# Design review of a minibinder for a response regulator receiver protein

The target was a response regulator receiver protein from the Rhizobium/Agrobacterium group.

Target sequence: MEKNNQNLFSGMRVLIVEDEYFLADETRRRLQDLGATVVGPAAKVSRALDLIAREHIDAAIIDVYLGDELAFAVADELEERGISFVFATGYDPSSMPGKYKRFALCVKPIELERVAVALSLCRPD

Starting binder: MPERRRRRLRIEVNMSRRRPGSPPLPRVRMVFDFEVDATDEEFRRALPDLAIDALALIVEARRRAQ

In silico complex, binder last:
């Protein structure tokens, strides 16, 4: 793993938006081991938006839940700036807020096989 | 003892417009929604792993667009 992946993100500046310190630090370390420059981590929406406005960012990993706030404003800003990103979140189905309704947009129920299909759709051939 | 529960995990990959001077990335939104049996700790630790794997899709799409 580590030998094949040491340069996977080389030359990329990746924003991390995550409020749990140890998880944010683990994500940062893993990305750095894969060659990325980490912007942040940012634990709050306001800090993430400030970093987006002031720093060069190639991609982002953002959690929907940031303690007592939701990160949809961060996602909206990234989309507006044309910055690709991964929205990663866990949720308990019994407590799922209606704000996740956009999770049903243009997408199929998800299995790992569909990741391979998505990669095929991105091939230039 | 740590309690295992059925949990939902959602990963959304948003490939937006490319930086100037680069070949265009496809504009794609992909959503992956899973159910897993996990403790709270296992569940929280899985998010960074899956998010980084999903970020690799953005990198791979950029490379294939070249």
């Amino acid at each position: 793993m580590e030998k094949n992946n040491q340069n996977l993100f080389s030359g990329m500046r990746v924003l991390i938006v995550e409020d749990e310190y140890f998880l944010a630090d683990e994500t940062r370390r893993r990305l750095q081991d894969l060659g990325a420059t980490v912007v942040g981590p940012a634990a709050k929406v306001s800090r993430a938006l400030d970093l987006i406005a002031r720093e060069h960012i190639d991609a982002a990993i953002i959690d929907v839940y940031l303690g007592d706030e939701l990160a949809f404003a961060v996602a909206d800003e990234l989309e507006e700036r044309g910055i690709s990103f991964v929205f990663a979140t866990g949720y308990d189905p019994s407590s799922m807020p209606g704000k996740y309704k956009r999770f049903a947009l243009c997408v199929k129920p998800i299995e790992l096989e569909r990741v391979a299909v998505a990669l095929s759709l991105c091939r230039p051939d | 003892m740590p309690e295992r529960r059925r949990r939902r995990l959602r990963i959304e990959v948003n490939m937006s417009r490319r930086r100037p001077g680069s070949p265009p990335l496809p504009r794609v939104r992909m959503v992956f929604d899973f159910e897993v049996d996990a403790t709270d700790e296992e569940f929280r630790r899985a998010l960074p792993d899956l998010a980084i794997d999903a970020l690799a899709l953005i990198v791979e799409a950029r490379r294939r667009a070249q």

All structures, and every judgment that a replacement strengthened, weakened or preserved binding, were computed rather than measured.

## Step 1: R10D+E12M

For the R10D+E12M variant, predicted binding strength shrank. Arg10 and Glu12, on the binder's first strand, had formed backbone hydrogen bonds with target Thr89 and Phe87, respectively. The variant could not be placed reliably on the target. Aspartate is a poor strand former and may have disturbed the pairing, but neither replacement was tested alone. The starting design remained the running best.

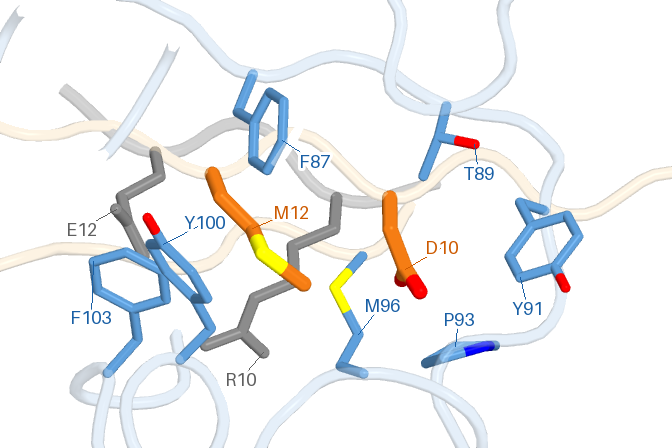
R10D+E12M near target Phe87, Thr89 and Tyr91, with old side chains in gray, new ones in orange and target residues in blue. Here and below, any dashes link polar atoms that lie close in one sampled model; the text goes by what most predictions agree on, which may be fewer bonds.

## Step 2: I11F+D37E+P48R+R62M

When I11F+D37E+P48R+R62M was introduced into the running best, predicted binding held steady. On the binder's first strand, Phe11 reached target Val86 as well as Ala88, while Arg48 in its helix formed a salt bridge with target Glu26. Binder positions 37 and 62 still made little or no contact. Lost packing against target Leu23 and Ile61 may have offset the gains, and the set was not kept.

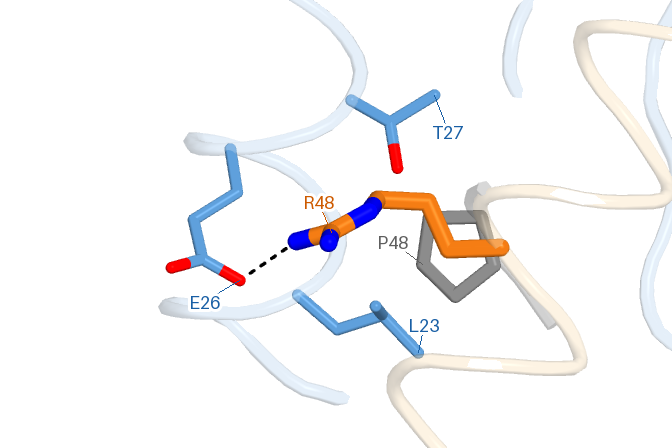
P48R beside target Leu23, Glu26 and Thr27.

## Step 3: R10E+R44M+A54T+L57H

The model here was R10E+R44M+A54T+L57H, which appeared to impair binding. No dependable arrangement of the complex emerged, and the set was dropped. In the binder's helix, Arg44 had rested on target Leu23, Ala54 on target Val86, and Leu57 on target Val115 and Leu119. Polar threonine and histidine may have suited those hydrophobic partners poorly, although an acid at binder position 10 was again a suspect.

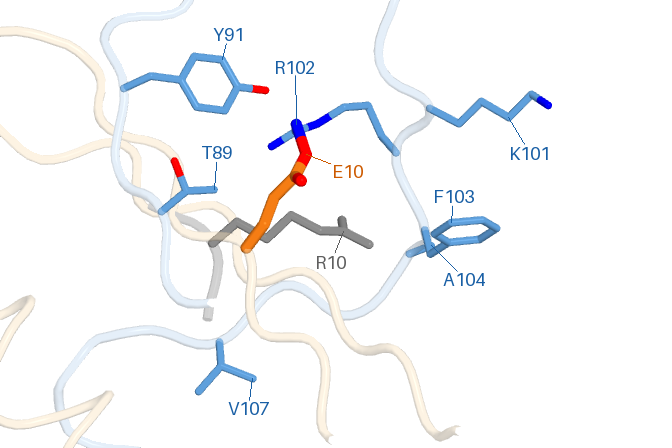
R10E with target Thr89, Tyr91, Arg102 and Phe103.

## Step 4: R63W

For R63W, computed binding strength persisted. Arg63, near the end of the binder's helix, had hydrogen-bonded to the backbone of target Leu8, which tryptophan only grazed. That bond therefore seemed dispensable, but tryptophan offered no advantage and arginine stayed.

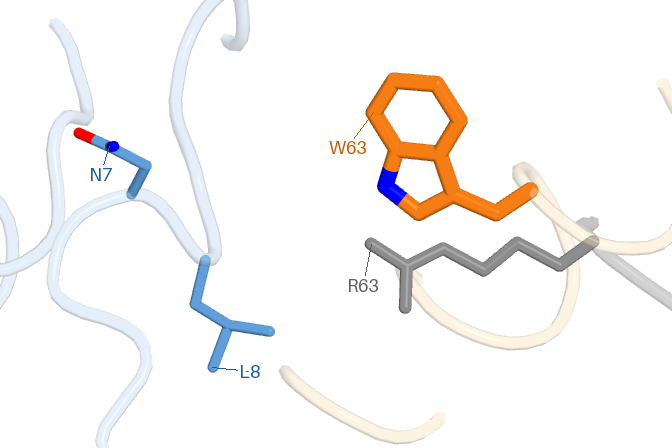
R63W beside target Asn7 and Leu8.

## Step 5: P26W+R62E

With P26W+R62E in the running best, modeled binding stayed about level. Binder loop position 26 had no stable target contact before or after. In the binder's helix, Arg62 had brushed target Met12 and Asp58, whereas Glu62 hydrogen-bonded to target Ser84. The binder shifted, gaining contacts at target Gly82 and Phe103 and losing packing at Val115. Neither replacement was retained.

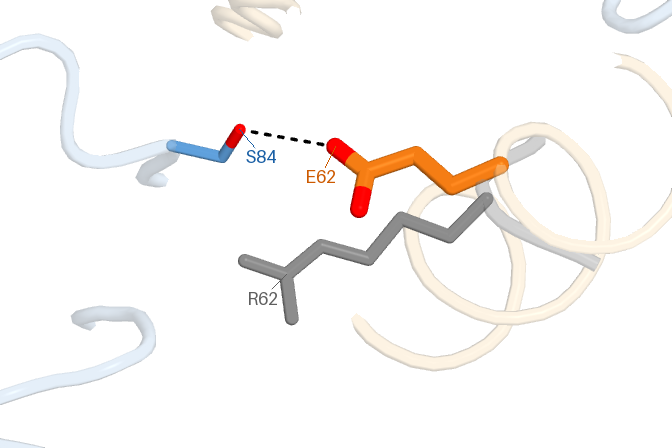
R62E and target Ser84, with the old binder superimposed on the new pose.

## Step 6: P48A

P48A was modeled alone and appeared to enhance binding. Binder Pro48 had lightly touched target Leu23 and Thr27. Alanine also skimmed target Glu26 and Arg30, and binder Ala56 settled against target Phe9. Proline lacks the backbone NH used in helical hydrogen bonds, so alanine may have helped the helix sit better. Arginine had brought no net gain here, though alongside other replacements. P48A entered the running best.

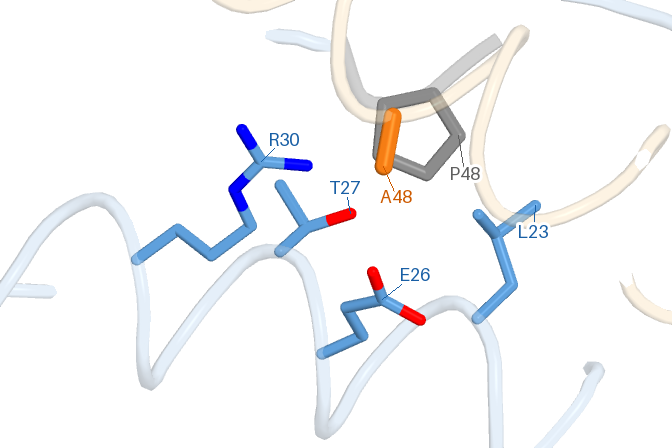
P48A with target Leu23, Glu26, Thr27 and Arg30.

## Step 7: D49E+R62K

For the D49E+R62K variant, predicted binding strength grew. In the binder's helix, Glu49 kept the salt bridge to target Arg30 and added packing against it, plausibly through its extra methylene. Binder Arg62, which in the running best lay against target Met12 and paired with the charge of Asp58, gave way to a lysine bonded to the Asp58 backbone. Both replacements were carried forward, their separate contributions unknown.

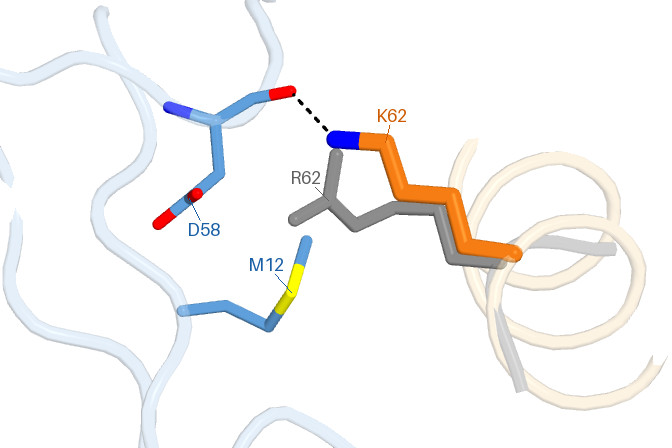
R62K beside target Met12 and Asp58.

## Step 8: R8V

When R8V was introduced, predicted binding held steady. Valine on the binder's first strand preserved the backbone bond to target Tyr91 and the packing against Tyr91 and Pro93. Arginine's additional hydrogen bond to Tyr91 disappeared, while binder Arg10 gained one. The backbone pairing seemed to matter more than this side chain, and R8V was left out.

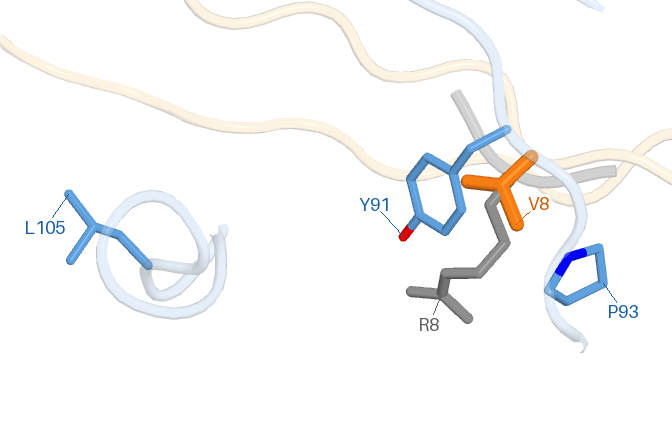
R8V with target Tyr91, Pro93 and Leu105.

## Step 9: M1P+E12V

Modeling M1P+E12V suggested impaired binding. The binder's first residue remained without a lasting target contact, and its Val12 kept both the backbone bond and the packing that glutamate had made with target Phe87. Binder Arg44 left target Phe22, but other contacts were gained, so the contacts did not explain the decline. The pair was discarded.

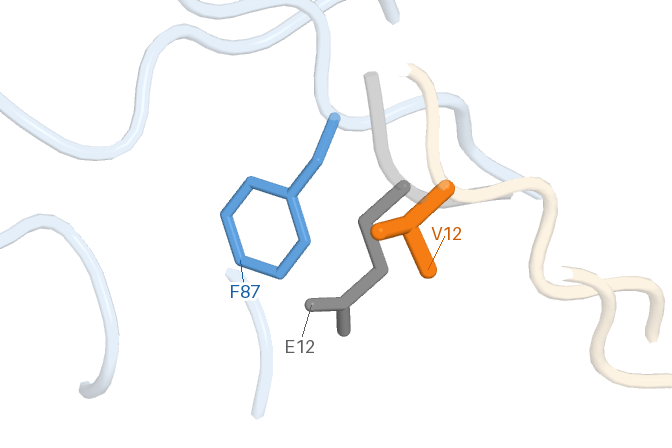
E12V beside target Phe87.

## Step 10: I11M+A54E+L55V+A56S

For I11M+A54E+L55V+A56S, predicted binding strength shrank sharply. The variant had no trustworthy placement and was rejected. Binder Ile11 had contacted target Ala88, and binder Ala56 had grazed target Leu8 and Phe9. Binder Ala54 had faced target Val86, while binder Leu55 had met target Phe9, Val14 and Ile61. Burying a charge while shortening the neighboring leucine was a plausible cause, though not an isolated one.

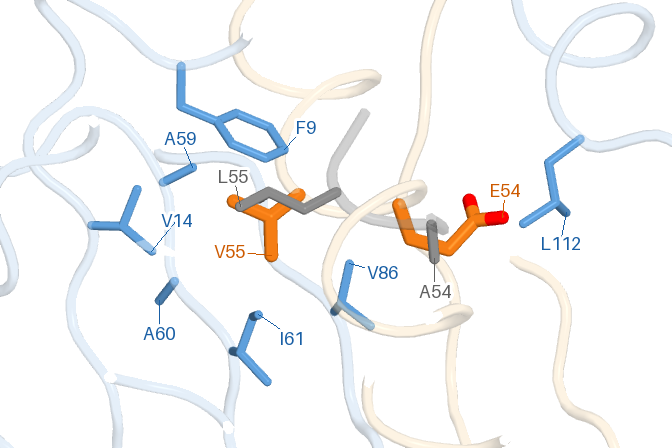
A54E+L55V overlaid on the earlier design's pose, with target Phe9, Val14, Ile61 and Val86.

## Step 11: R10H+A54G

When R10H+A54G was introduced, computed binding changed little. Binder His10 retained the backbone bond to target Thr89, while its packing moved from target Tyr100 and Phe103 to Thr89 and Tyr91. Binder Gly54 only brushed target Val86. Neither the arginine nor the alanine's methyl seemed essential, and the running best was unchanged.

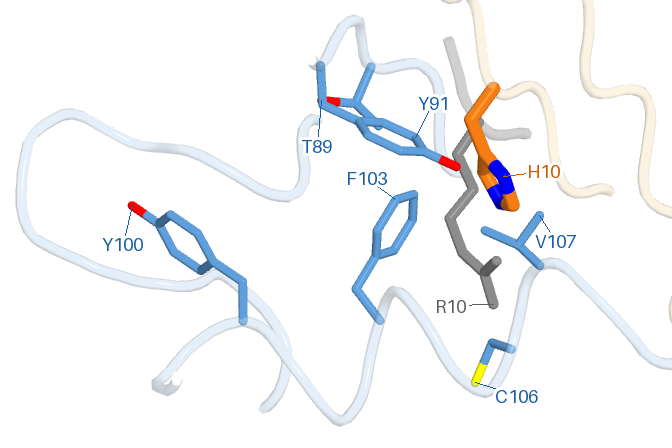
R10H with target Thr89, Tyr91, Tyr100 and Phe103.

## Step 12: F32S+A54V

The modeled pair F32S+A54V appeared to impair binding severely. Phe32, on the binder's second strand, had covered target Ile110 and Leu112, whereas serine met target Val107 instead. Despite its size, binder Val54 scarcely contacted target Val86, and binder Ile58 lost target Ser84 and Phe85. Lost aromatic packing, a helix displaced by branched valine, or both could have been responsible. Neither was kept.

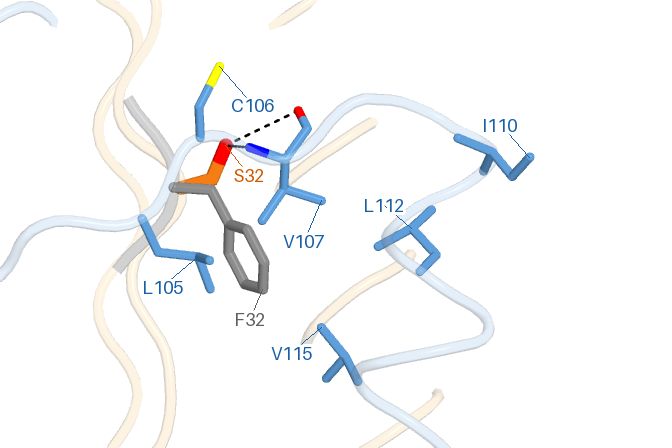
F32S with target Val107, Ile110 and Leu112.

## Step 13: R8F+S16A

For R8F+S16A, predicted binding strength persisted. Like valine before it, binder Phe8 maintained the backbone bond to target Tyr91 and lay against Tyr91 and Pro93. In the binder's loop, Ala16 kept serine's contact with target Gly82 and its backbone bond to target Ser84, suggesting that the hydroxyl was unnecessary. The pair was not adopted.

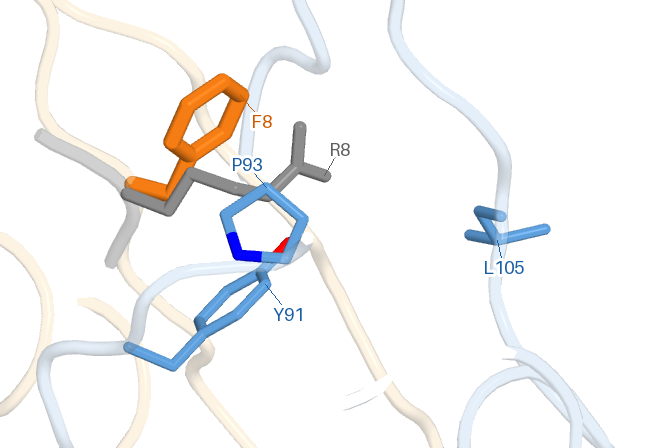
R8F with target Tyr91, Pro93 and Leu105.

## Step 14: F32Y+D33A+E49V+D53P

When F32Y+D33A+E49V+D53P was introduced, predicted binding declined. Binder Tyr32 found a hydrogen bond to the backbone of target Glu111, but D33A removed a hydrogen bond to target Tyr91, and E49V removed the salt bridge to target Arg30. Binder Pro53 gained contact with target Ala118 but may have strained the helix. The causes could not be separated, and the set was dropped.

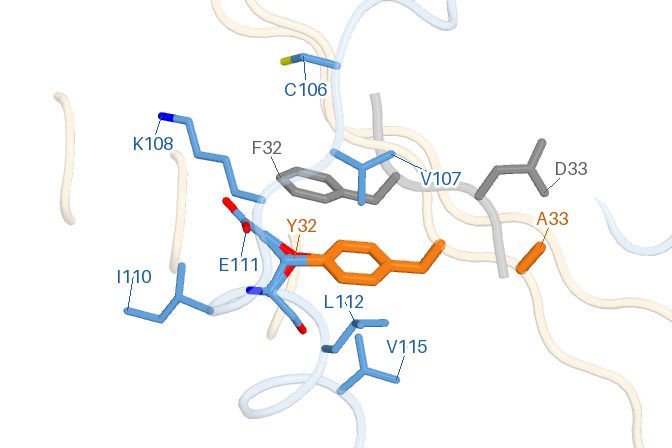
F32Y+D33A with target Ile110, Glu111, Leu112 and Val115.

## Step 15: S16A+R45E+I52V+A54G

The model of S16A+R45E+I52V+A54G indicated enhanced binding. In the binder's helix, Arg45 had sat near target Arg30, so glutamate plausibly relieved repulsion, although binder Glu49 lost its salt bridge there. Binder Val52 gave up target Thr27 but kept Phe9, Arg30 and Leu31. S16A preserved its contacts and A54G loosened contact with target Val86. Both had appeared in neutral pairs, pointing tentatively to R45E or I52V. All four joined the running best.

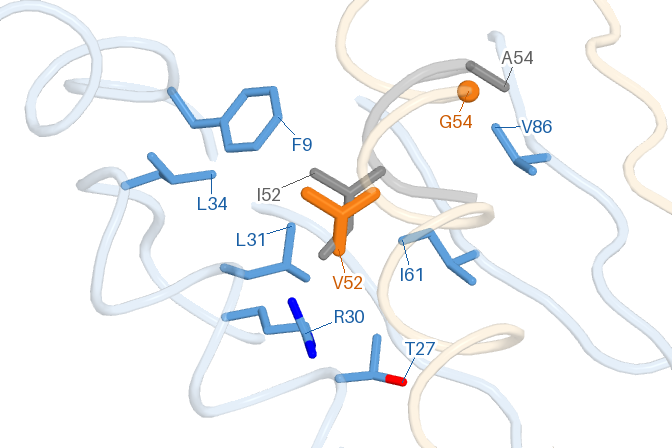
I52V+A54G with target Phe9, Thr27, Arg30, Leu31 and Val86.

## Step 16: R17I+R29F+V31I+L55V

For R17I+R29F+V31I+L55V, computed binding strength fell steeply. On the binder's second strand, R29F removed a salt bridge to target Glu79 and packing against Phe103, while V31I traded target Phe103 and Leu105 for Val107. Binder loop position 17 remained unengaged. Binder Val55 kept target Phe9 and Val14 and added Ile61, so the contacts implicated the strand more clearly, although L55V had now accompanied two large declines. The set was rejected.

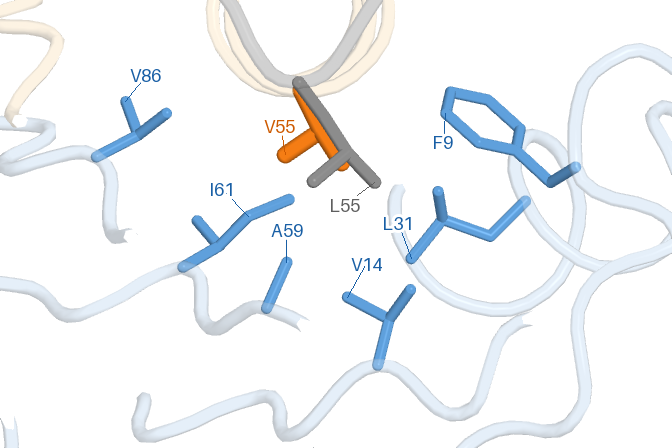
L55V with target Phe9, Val14, Ile61 and Val86.

## Step 17: L9I+V59A

When L9I+V59A was introduced, predicted binding improved. Ile9 on the binder's first strand, like leucine, only skimmed target Thr89 and Gly90, and Ala59 in its helix kept target Phe9 and Met12. Binder Leu55 gained target Val86, and binder Lys62 gained target Met12. The smaller alanine may have let the helix settle closer, but its effect was not isolated. Both replacements were retained.

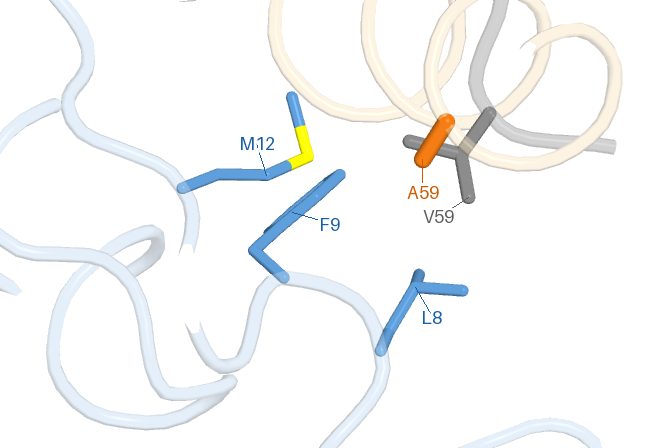
V59A with target Leu8, Phe9 and Met12.

## The best design: L9I+S16A+R45E+P48A+D49E+I52V+A54G+V59A+R62K

Final binder: MPERRRRRIRIEVNMARRRPGSPPLPRVRMVFDFEVDATDEEFREALAELAVDGLALIAEAKRRAQ

This design was predicted to bind far better than the starting one, and its interface was modeled with confidence.

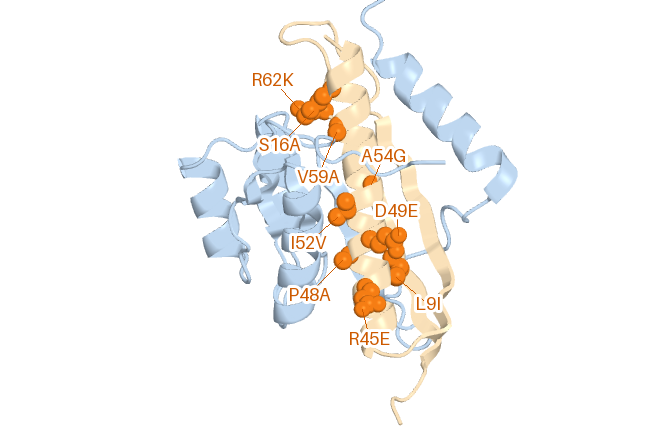
The final complex, with the target in pale blue, the binder in pale orange and side chains that differ from the start as orange spheres.

## What the predictions favored

The predictions favored a binder strand whose positions 8, 10, 12 and 14 paired through the backbone with target Tyr91, Thr89, Phe87 and Phe85. Binder position 8 accepted arginine, valine or phenylalanine, and position 10 arginine or histidine. On the second strand, the best design kept Phe32, along with Arg29 facing target Glu79 and Asp33 facing target Tyr91.

Along the binder's helix, they favored hydrophobic Leu47, Val52, Leu55, Leu57 and Ile58, with Leu55 set among target Phe9, Val14, Ile61 and Val86. Small residues suited binder positions 48, 54 and 59, and the improved designs carried glutamates at 45 and 49, near target Arg30.

The features to avoid, all inferred from combined replacements, were an acid at binder position 10, anything larger than alanine at 54, valine at 55, proline within the helix, and loss of the binder's Glu12, Arg29 or Phe32.